The binder, a nanobody, covered a surface of the bacterial cell shape determination protein CcmA made of strands and their adjoining loops. The loops were rich in glutamate and aspartate, with lysines and a few small nonpolar residues nearby. All structures and binding effects described here came from computation, and none was measured experimentally.

Target sequence: MAHTVIGAELTIEGEVSSEDAVVIRGMLRGKLTSKEAISVEQGGKVEADVEGASLTVCGVLTGNVKVEDRVDLKTGSKVVGNVKASRFTIADGAQFKGSVDMDVEG

Starting binder sequence: QLQLVESGGGLVQAGGSLRLSCTASGSATRMGWFRQGPGKEREFVASIGRILGRTYYVDSVKGRFTISRDNAKNTLYLQMNSLKSEDTAVYYCAANPRGSSRNYDHWGKGTRVTVSS

Here is the predicted structure of the unmutated complex.
Amino acid sequence: MAHTVIGAELTIEGEVSSEDAVVIRGMLRGKLTSKEAISVEQGGKVEADVEGASLTVCGVLTGNVKVEDRVDLKTGSKVVGNVKASRFTIADGAQFKGSVDMDVEG
Amino acid sequence: QLQLVESGGGLVQAGGSLRLSCTASGSATRMGWFRQGPGKEREFVASIGRILGRTYYVDSVKGRFTISRDNAKNTLYLQMNSLKSEDTAVYYCAANPRGSSRNYDHWGKGTRVTVSS
């Protein structure tokens, strides 16, 4: 379960760093880092560079994504940017523009 | 089933250096080192991810310990410099296949490090 929630009415500009999973329901601009999973829910909007263990997007994300495991784009999501991950999954009805790098980095 | 085997422990003088190795039987997304000193609970030391190489360290070892990994050999290393008596512990290799920095599912049997004055 997520331990840090950025609520739907909240807009944050800056750097957010969490030891726990992060759920974005509102708006975040800048930088987002988590040691755990990051989820952008429907209605959430992230204009940021994102680093974490994994990322699931139901909302909108613009920026570069670097995760250790999976990036999962769900139906209705829109993502623009470059993605580095072990796995990348796009559901039917998701939109993506950018590059995906799934090579191991030393 | 992922198996982890540590090596490199031993007796070393304070101020000295030691390098630990951990060979894994397969690939793991995040690997790390934990330690348990005499009469203490096991504590996190350091971790490193496979894809990004993102490292995390407990504050007491920052600047002295360096975690690294060789993904081709499925081997994790811990370079320990400027050792102190408080670093005396059994050091455990741990792995988490999901990339999380917590909930390590796989553990080695440990290798003992003793730092003498």

Numbering is sequential along each chain and follows no antibody scheme. Every change was made to the binder, on the baseline, meaning the best design up to that point.

The first variant combined Leu52→Arg and Ser100→Asn. Leu52 had rested against target Lys66, Val67 and Glu68, and Ser100 had hydrogen-bonded to target Glu36. Predicted affinity fell. No reliable binding pose emerged, and the effects of the two changes could not be separated.

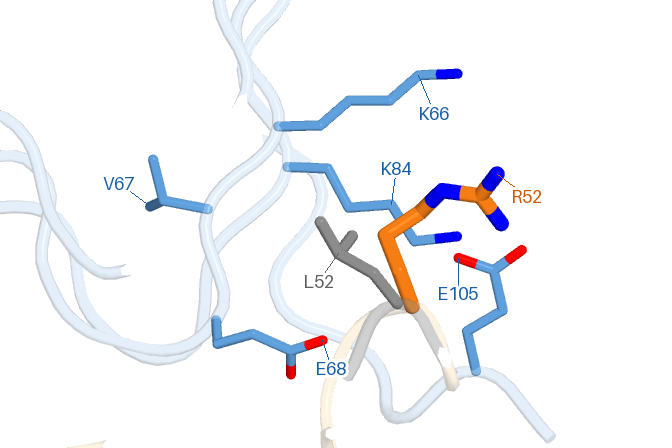
Leu52→Arg is overlaid on the baseline pose near target Lys66, Val67 and Glu68, with the old side chain gray, the new one orange and target residues blue. Only one of the repeated predictions is pictured each time, with dashes for its possible hydrogen bonds; only those that persist from model to model count as bonds in the text.

Arg54→Lys and Ser101→Arg replaced residues that had formed, respectively, a salt bridge with target Glu51 and a hydrogen bond with target Glu36. The pair came out behind in the prediction and could not be placed with confidence. Extra positive charge was apparently not enough to suit this acidic surface.

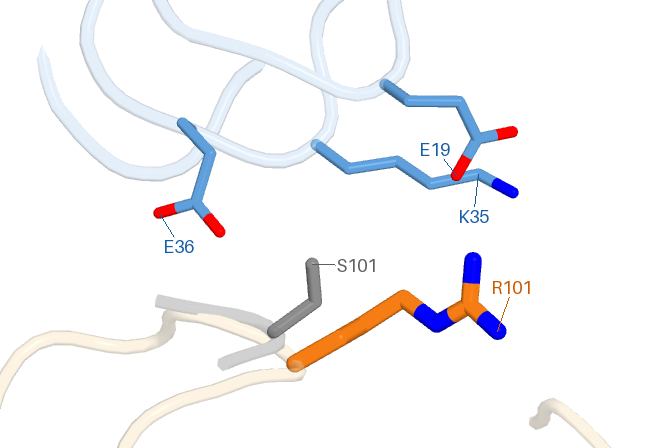
Ser101→Arg is shown with target Glu19, Lys35 and Glu36.

Ser100→Thr added a methyl group to a side chain that had hydrogen-bonded to target Glu36. Predicted affinity was essentially unchanged, and the starting design remained the baseline. Thr100 only grazed target Lys35, Glu36 and Ala53, suggesting that the serine's bond was dispensable.

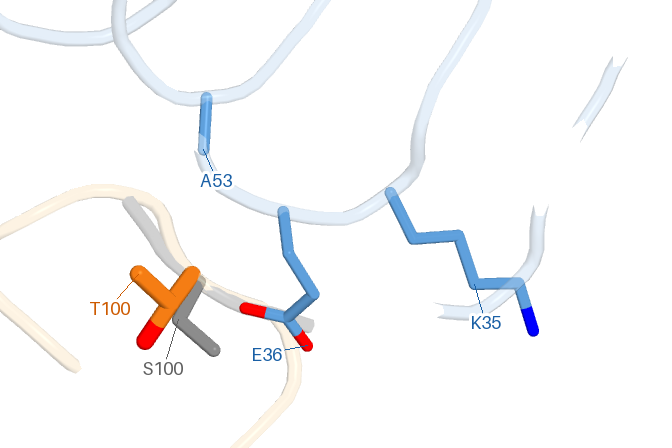
Ser100→Thr is shown with target Lys35, Glu36 and Ala53.

Ile51→Leu altered a residue that had lain against target Glu68 and Lys84, with a backbone hydrogen bond to the former. The result was a large predicted gain, and this variant became the baseline. Leu51 kept the bond and contacted target Lys84, Ala85 and Asp103. Moving the branch point farther from the backbone probably fitted the side chain better to this patch.

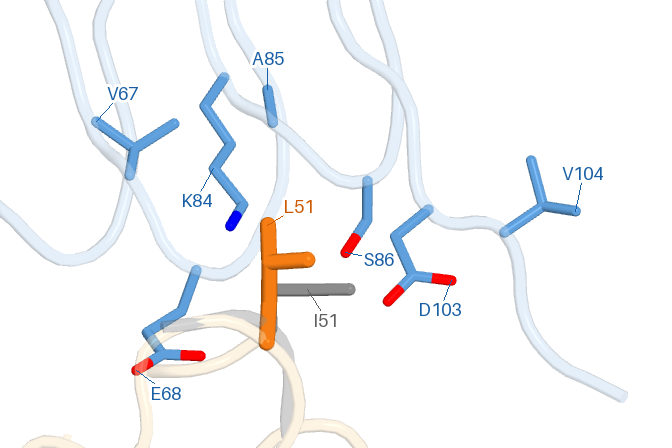
Ile51→Leu appears among target Glu68, Lys84, Ala85 and Asp103.

Gly49→Asp introduced a side chain where glycine had only brushed target Glu68. Predicted affinity fell sharply. The pose was uncertain, but crowding and repulsion between the two carboxylates were plausible causes.

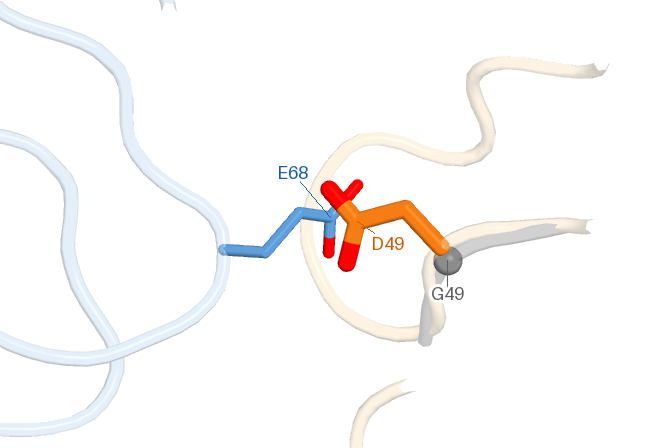
Gly49→Asp is overlaid on the baseline pose beside target Glu68.

Leu52→Val shortened a side chain that, in this baseline, touched target Glu51, Lys66, Val67, Glu68 and Lys84. The prediction was about level, so leucine stayed. Val52 retained the contacts with target Lys66 through Glu68, while binder Gly53 and Arg54 gained backbone hydrogen bonds to that glutamate, perhaps offsetting the shorter reach.

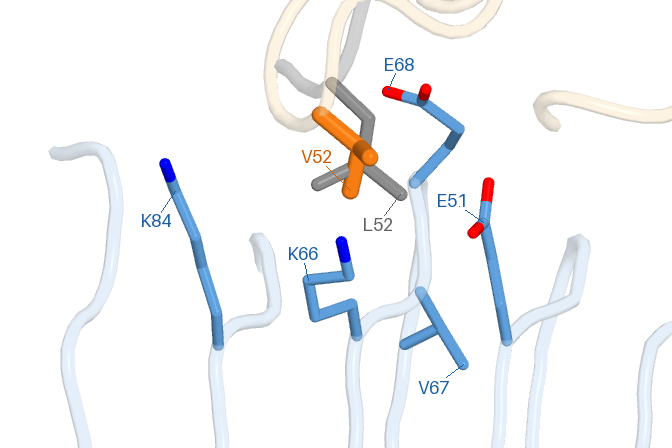
Leu52→Val is shown with target Glu51, Lys66, Val67, Glu68 and Lys84.

Leu52→Phe changed the same leucine, together with Gly99→Leu at a position in faint contact with target Ala53 and Glu68. This variant came out far behind in the prediction and had no dependable pose. Either larger side chain may have been too bulky for the available space.

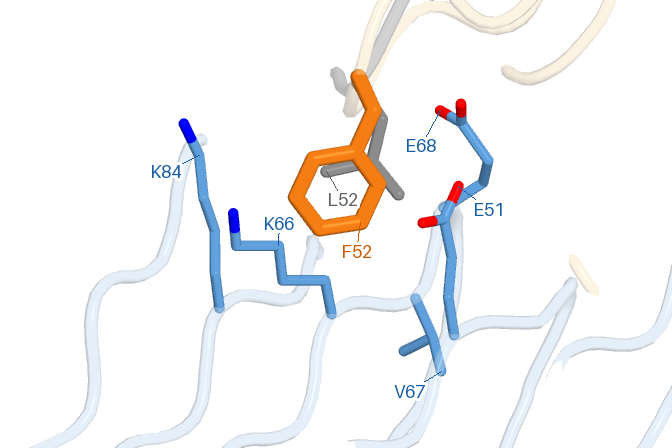
Leu52→Phe is overlaid on the baseline pose near target Lys66, Val67 and Glu68.

Gly53→Pro was paired with Ser101→Glu. The glycine had lightly touched target Glu68, and the serine had hydrogen-bonded to target Glu36. A large predicted loss followed, with no trustworthy pose. Proline may have strained the binder loop, or the acidic target loops may have repelled the new glutamate.

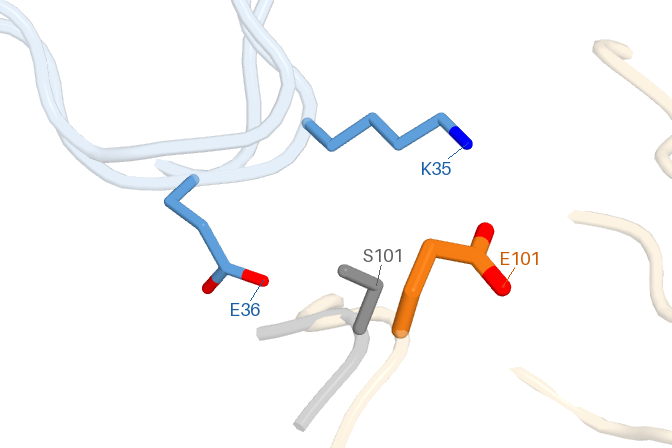
Ser101→Glu is shown with target Lys35 and Glu36.

Ser100→Thr and Ser101→Trp replaced both serines that had hydrogen-bonded to target Glu36. Predicted affinity rose substantially, and both changes entered the baseline. Thr100 lay against target Glu36 and Ala53. Trp101 covered target Glu19, Lys35 and Glu36 and hydrogen-bonded to the backbones of the first two, while binder Arg102 lost its salt bridge to target Glu36. Because threonine alone had been neutral in the starting design, the broad indole ring was the likelier source of the gain, although the changes may have cooperated.

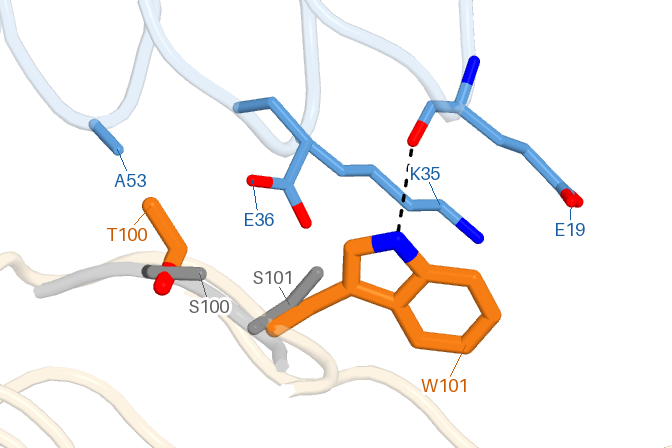
Ser100→Thr and Ser101→Trp appear with target Glu19, Lys35, Glu36 and Ala53.

Leu52→Asn put a polar amide of similar size in place of the leucine spanning target Glu51, Lys66 through Glu68, and Lys84. Predicted affinity was much lower, and the binder could not be positioned reliably. Since valine had been tolerated, the site seemed to need a nonpolar side chain against target Val67 and the hydrocarbon stems of its charged neighbors.

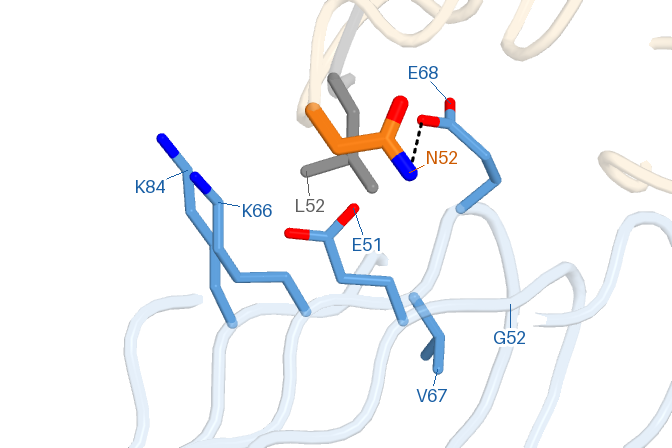
Leu52→Asn is shown with target Glu51, Lys66, Val67, Glu68 and Lys84.

Arg98→His exchanged a residue in only marginal contact with target Ala53 and Asp69. The change was expected to hurt binding. His98 made the same faint contacts, which left the loss unexplained.

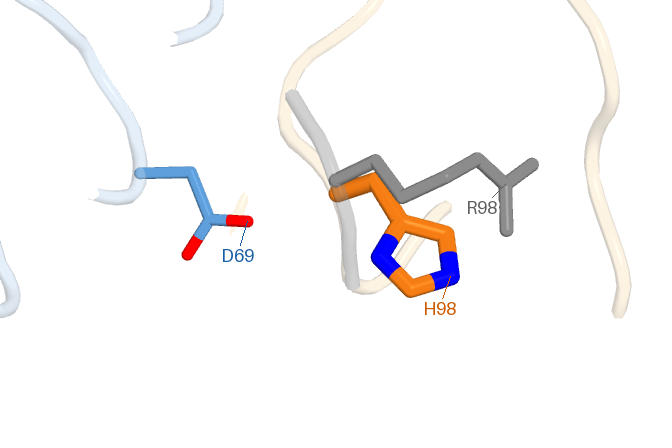
Arg98→His is shown beside target Asp69.

Arg30→Asn and Arg102→Asn removed arginines that had formed salt bridges with target Glu68 and Asp20, respectively. Predicted affinity dropped steeply, and no convincing pose was found. Loss of charge pairing was a likely cause, though the share of each change was unknown.

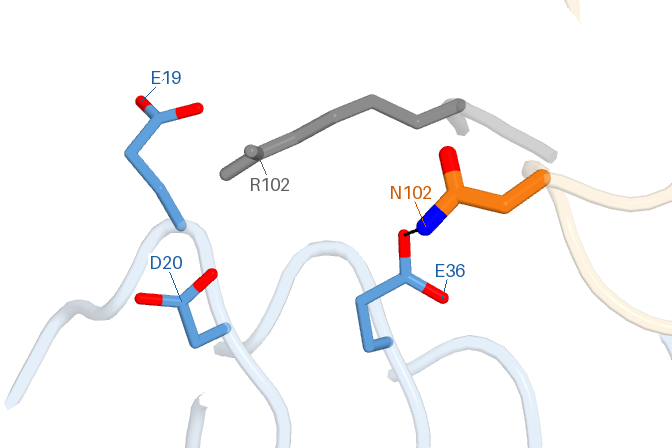
Arg102→Asn appears with target Glu19, Asp20 and Glu36.

Arg30→Met, made alone, substituted a long, uncharged side chain for the arginine paired with target Glu68. It produced a predicted loss. Met30 found no stable partner, and contacts from binder Thr29 to target Asp69 and from binder Leu52 to target Glu51 also disappeared. The salt bridge probably helped to seat the surrounding interface.

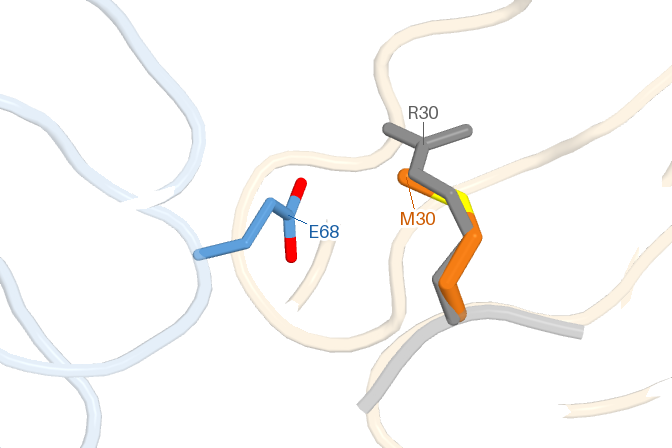
Arg30→Met is shown beside target Glu68.

Arg98→Tyr placed a phenol ring where arginine had skimmed target Ala53 and Asp69. Predicted affinity was lower, although Tyr98 kept those light contacts. As histidine had also lost ground, arginine may have supplied a longer-range attraction to the acidic surface.

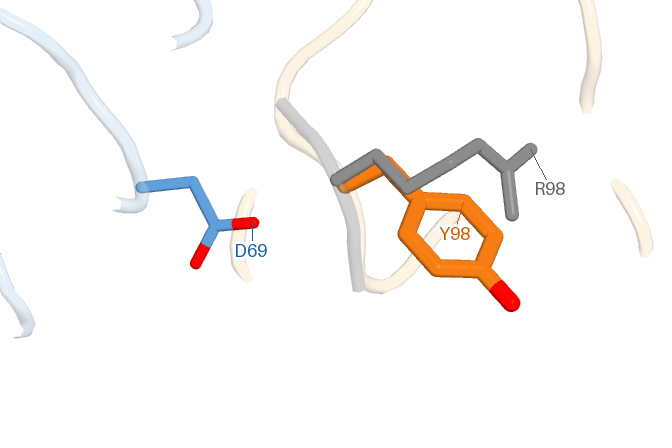
Arg98→Tyr is shown beside target Asp69.

Thr29→Lys lengthened and charged a residue that had nestled against target Glu68 and Asp69. The predicted loss was large. Lys29 formed a salt bridge with target Asp69, and binder Arg50 gained one with target Glu105, but binder Arg30 lost its bridge to target Glu68. The new pairs apparently did not compensate for the displaced one.

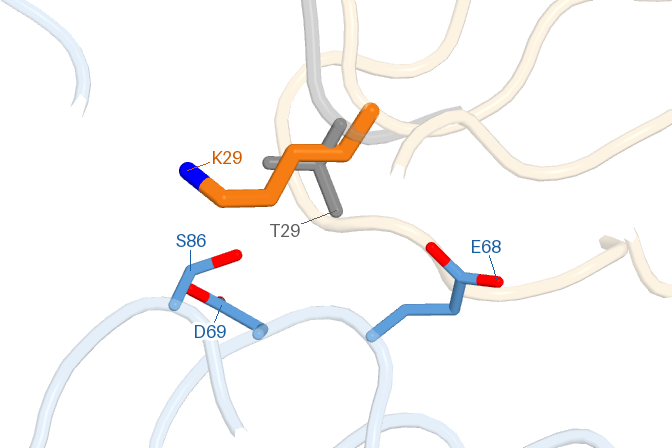
Thr29→Lys appears with target Glu68, Asp69 and Ser86.

Thr29→Leu changed the same threonine, and the accompanying Leu51→Gly removed the side chain lying on target Lys84 and Ala85. Together they were expected to hurt binding severely, and the pose was unresolved. Lost packing at binder position 51 was a reasonable explanation, but added bulk at position 29 could also have contributed.

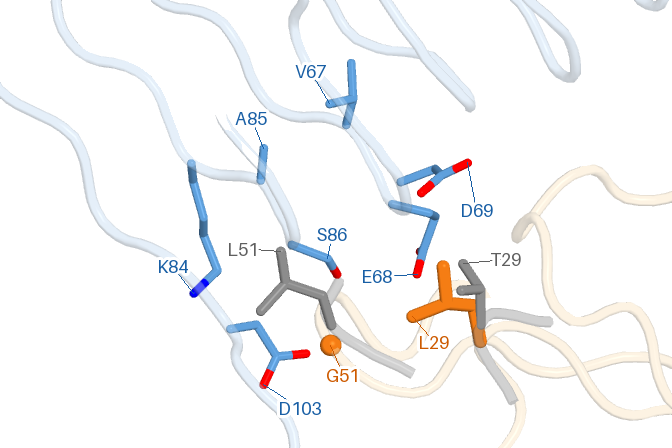
Leu51→Gly and Thr29→Leu are shown with target Glu68, Asp69, Lys84 and Ala85.

Pro97→Asn replaced a conformationally restricted residue that had scarcely touched target Asp69. The variant came out ahead in the prediction and became the baseline. Asn97 itself remained peripheral, but binder Trp101 and Arg102 gained backbone hydrogen bonds to target Glu36. Removing the proline may have let the loop settle around that carboxylate.

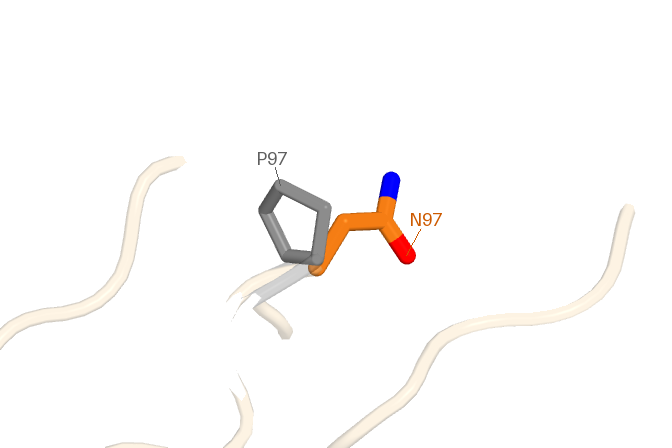
Pro97→Asn is shown with no target residue near enough to be drawn.

Leu51→Ser was combined with Trp101→Tyr. The leucine had contacted target Lys84, Ala85 and Asp103, and the tryptophan had covered target Glu19, Lys35 and Glu36. Predicted affinity fell. Ser51 traded its packing for a hydrogen bond to target Asp103, while Tyr101 kept its backbone bonds to target Lys35 and Glu36 but packed only against the lysine. Reduced coverage at either site could have accounted for the loss.

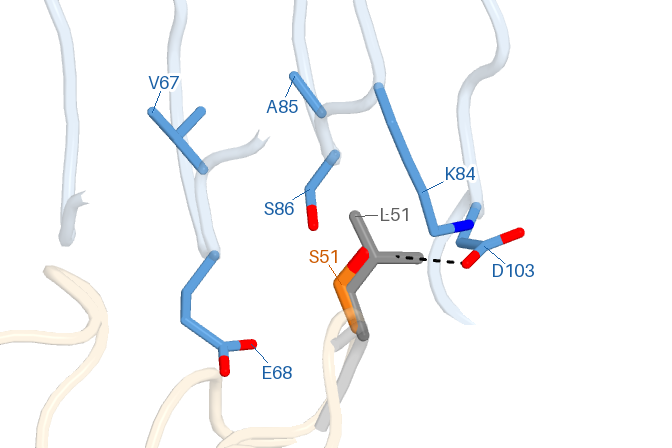
Leu51→Ser appears among target Glu68, Lys84, Ala85 and Asp103.

Gly49→Thr and Gly53→Tyr gave side chains to two glycines that had bordered target Glu68. Predicted affinity was far lower. Thr49 touched and hydrogen-bonded to that glutamate, Tyr53 made no lasting target contact, and binder Arg30 lost its salt bridge. Threonine may have displaced the arginine, or the loop may have needed glycine's flexibility at either position.

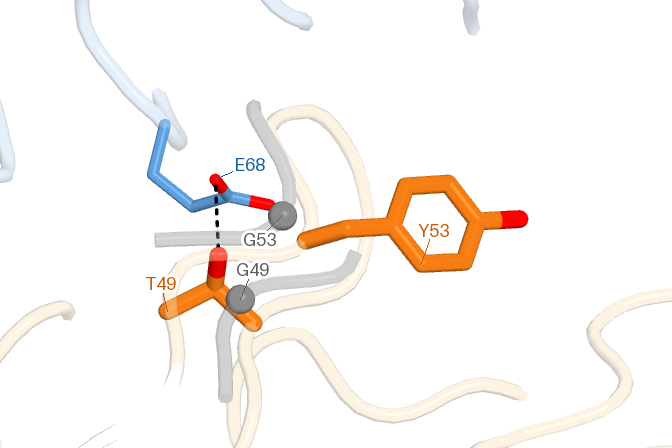
Gly49→Thr and Gly53→Tyr are shown with target Glu68.

The best design overall carried Ile51→Leu, Pro97→Asn, Ser100→Thr and Ser101→Trp. Its predicted affinity was far higher than that of the starting design, and its interface was modelled with confidence.

Final binder sequence: QLQLVESGGGLVQAGGSLRLSCTASGSATRMGWFRQGPGKEREFVASIGRLLGRTYYVDSVKGRFTISRDNAKNTLYLQMNSLKSEDTAVYYCAANNRGTWRNYDHWGKGTRVTVSS

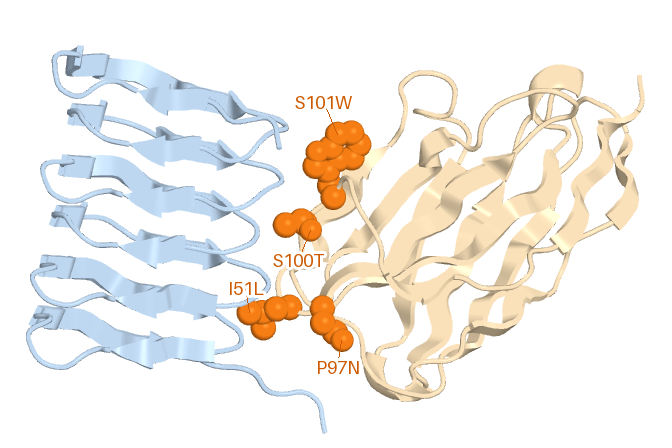
The whole final complex is shown with the target pale blue, the binder pale orange and side chains that differ from the start as orange spheres.

The predictions favored a binder organized around target Glu68, holding it with a salt bridge from Arg30 and backbone hydrogen bonds from binder residues 50 to 52. Beside this anchor they preferred aliphatic side chains: leucine at binder position 51, against target Lys84 and Ala85, and leucine or valine at 52, against target Lys66 and Val67. At target Glu19, Lys35 and Glu36, they favored tryptophan at binder position 101, accompanied by Thr100 and Asn97 in the same loop. The best design also retained binder Arg54 and Arg102, paired with target Glu51 and Asp20, and the more peripheral binder Arg98.

The predictions disfavored a polar residue at binder position 52 and any change that cost Arg30 its salt bridge, even when new bonds formed nearby. They also weighed against shrinking binder Leu51 or replacing the binder glycines at 49, 53 and 99, although most of that evidence came from paired changes.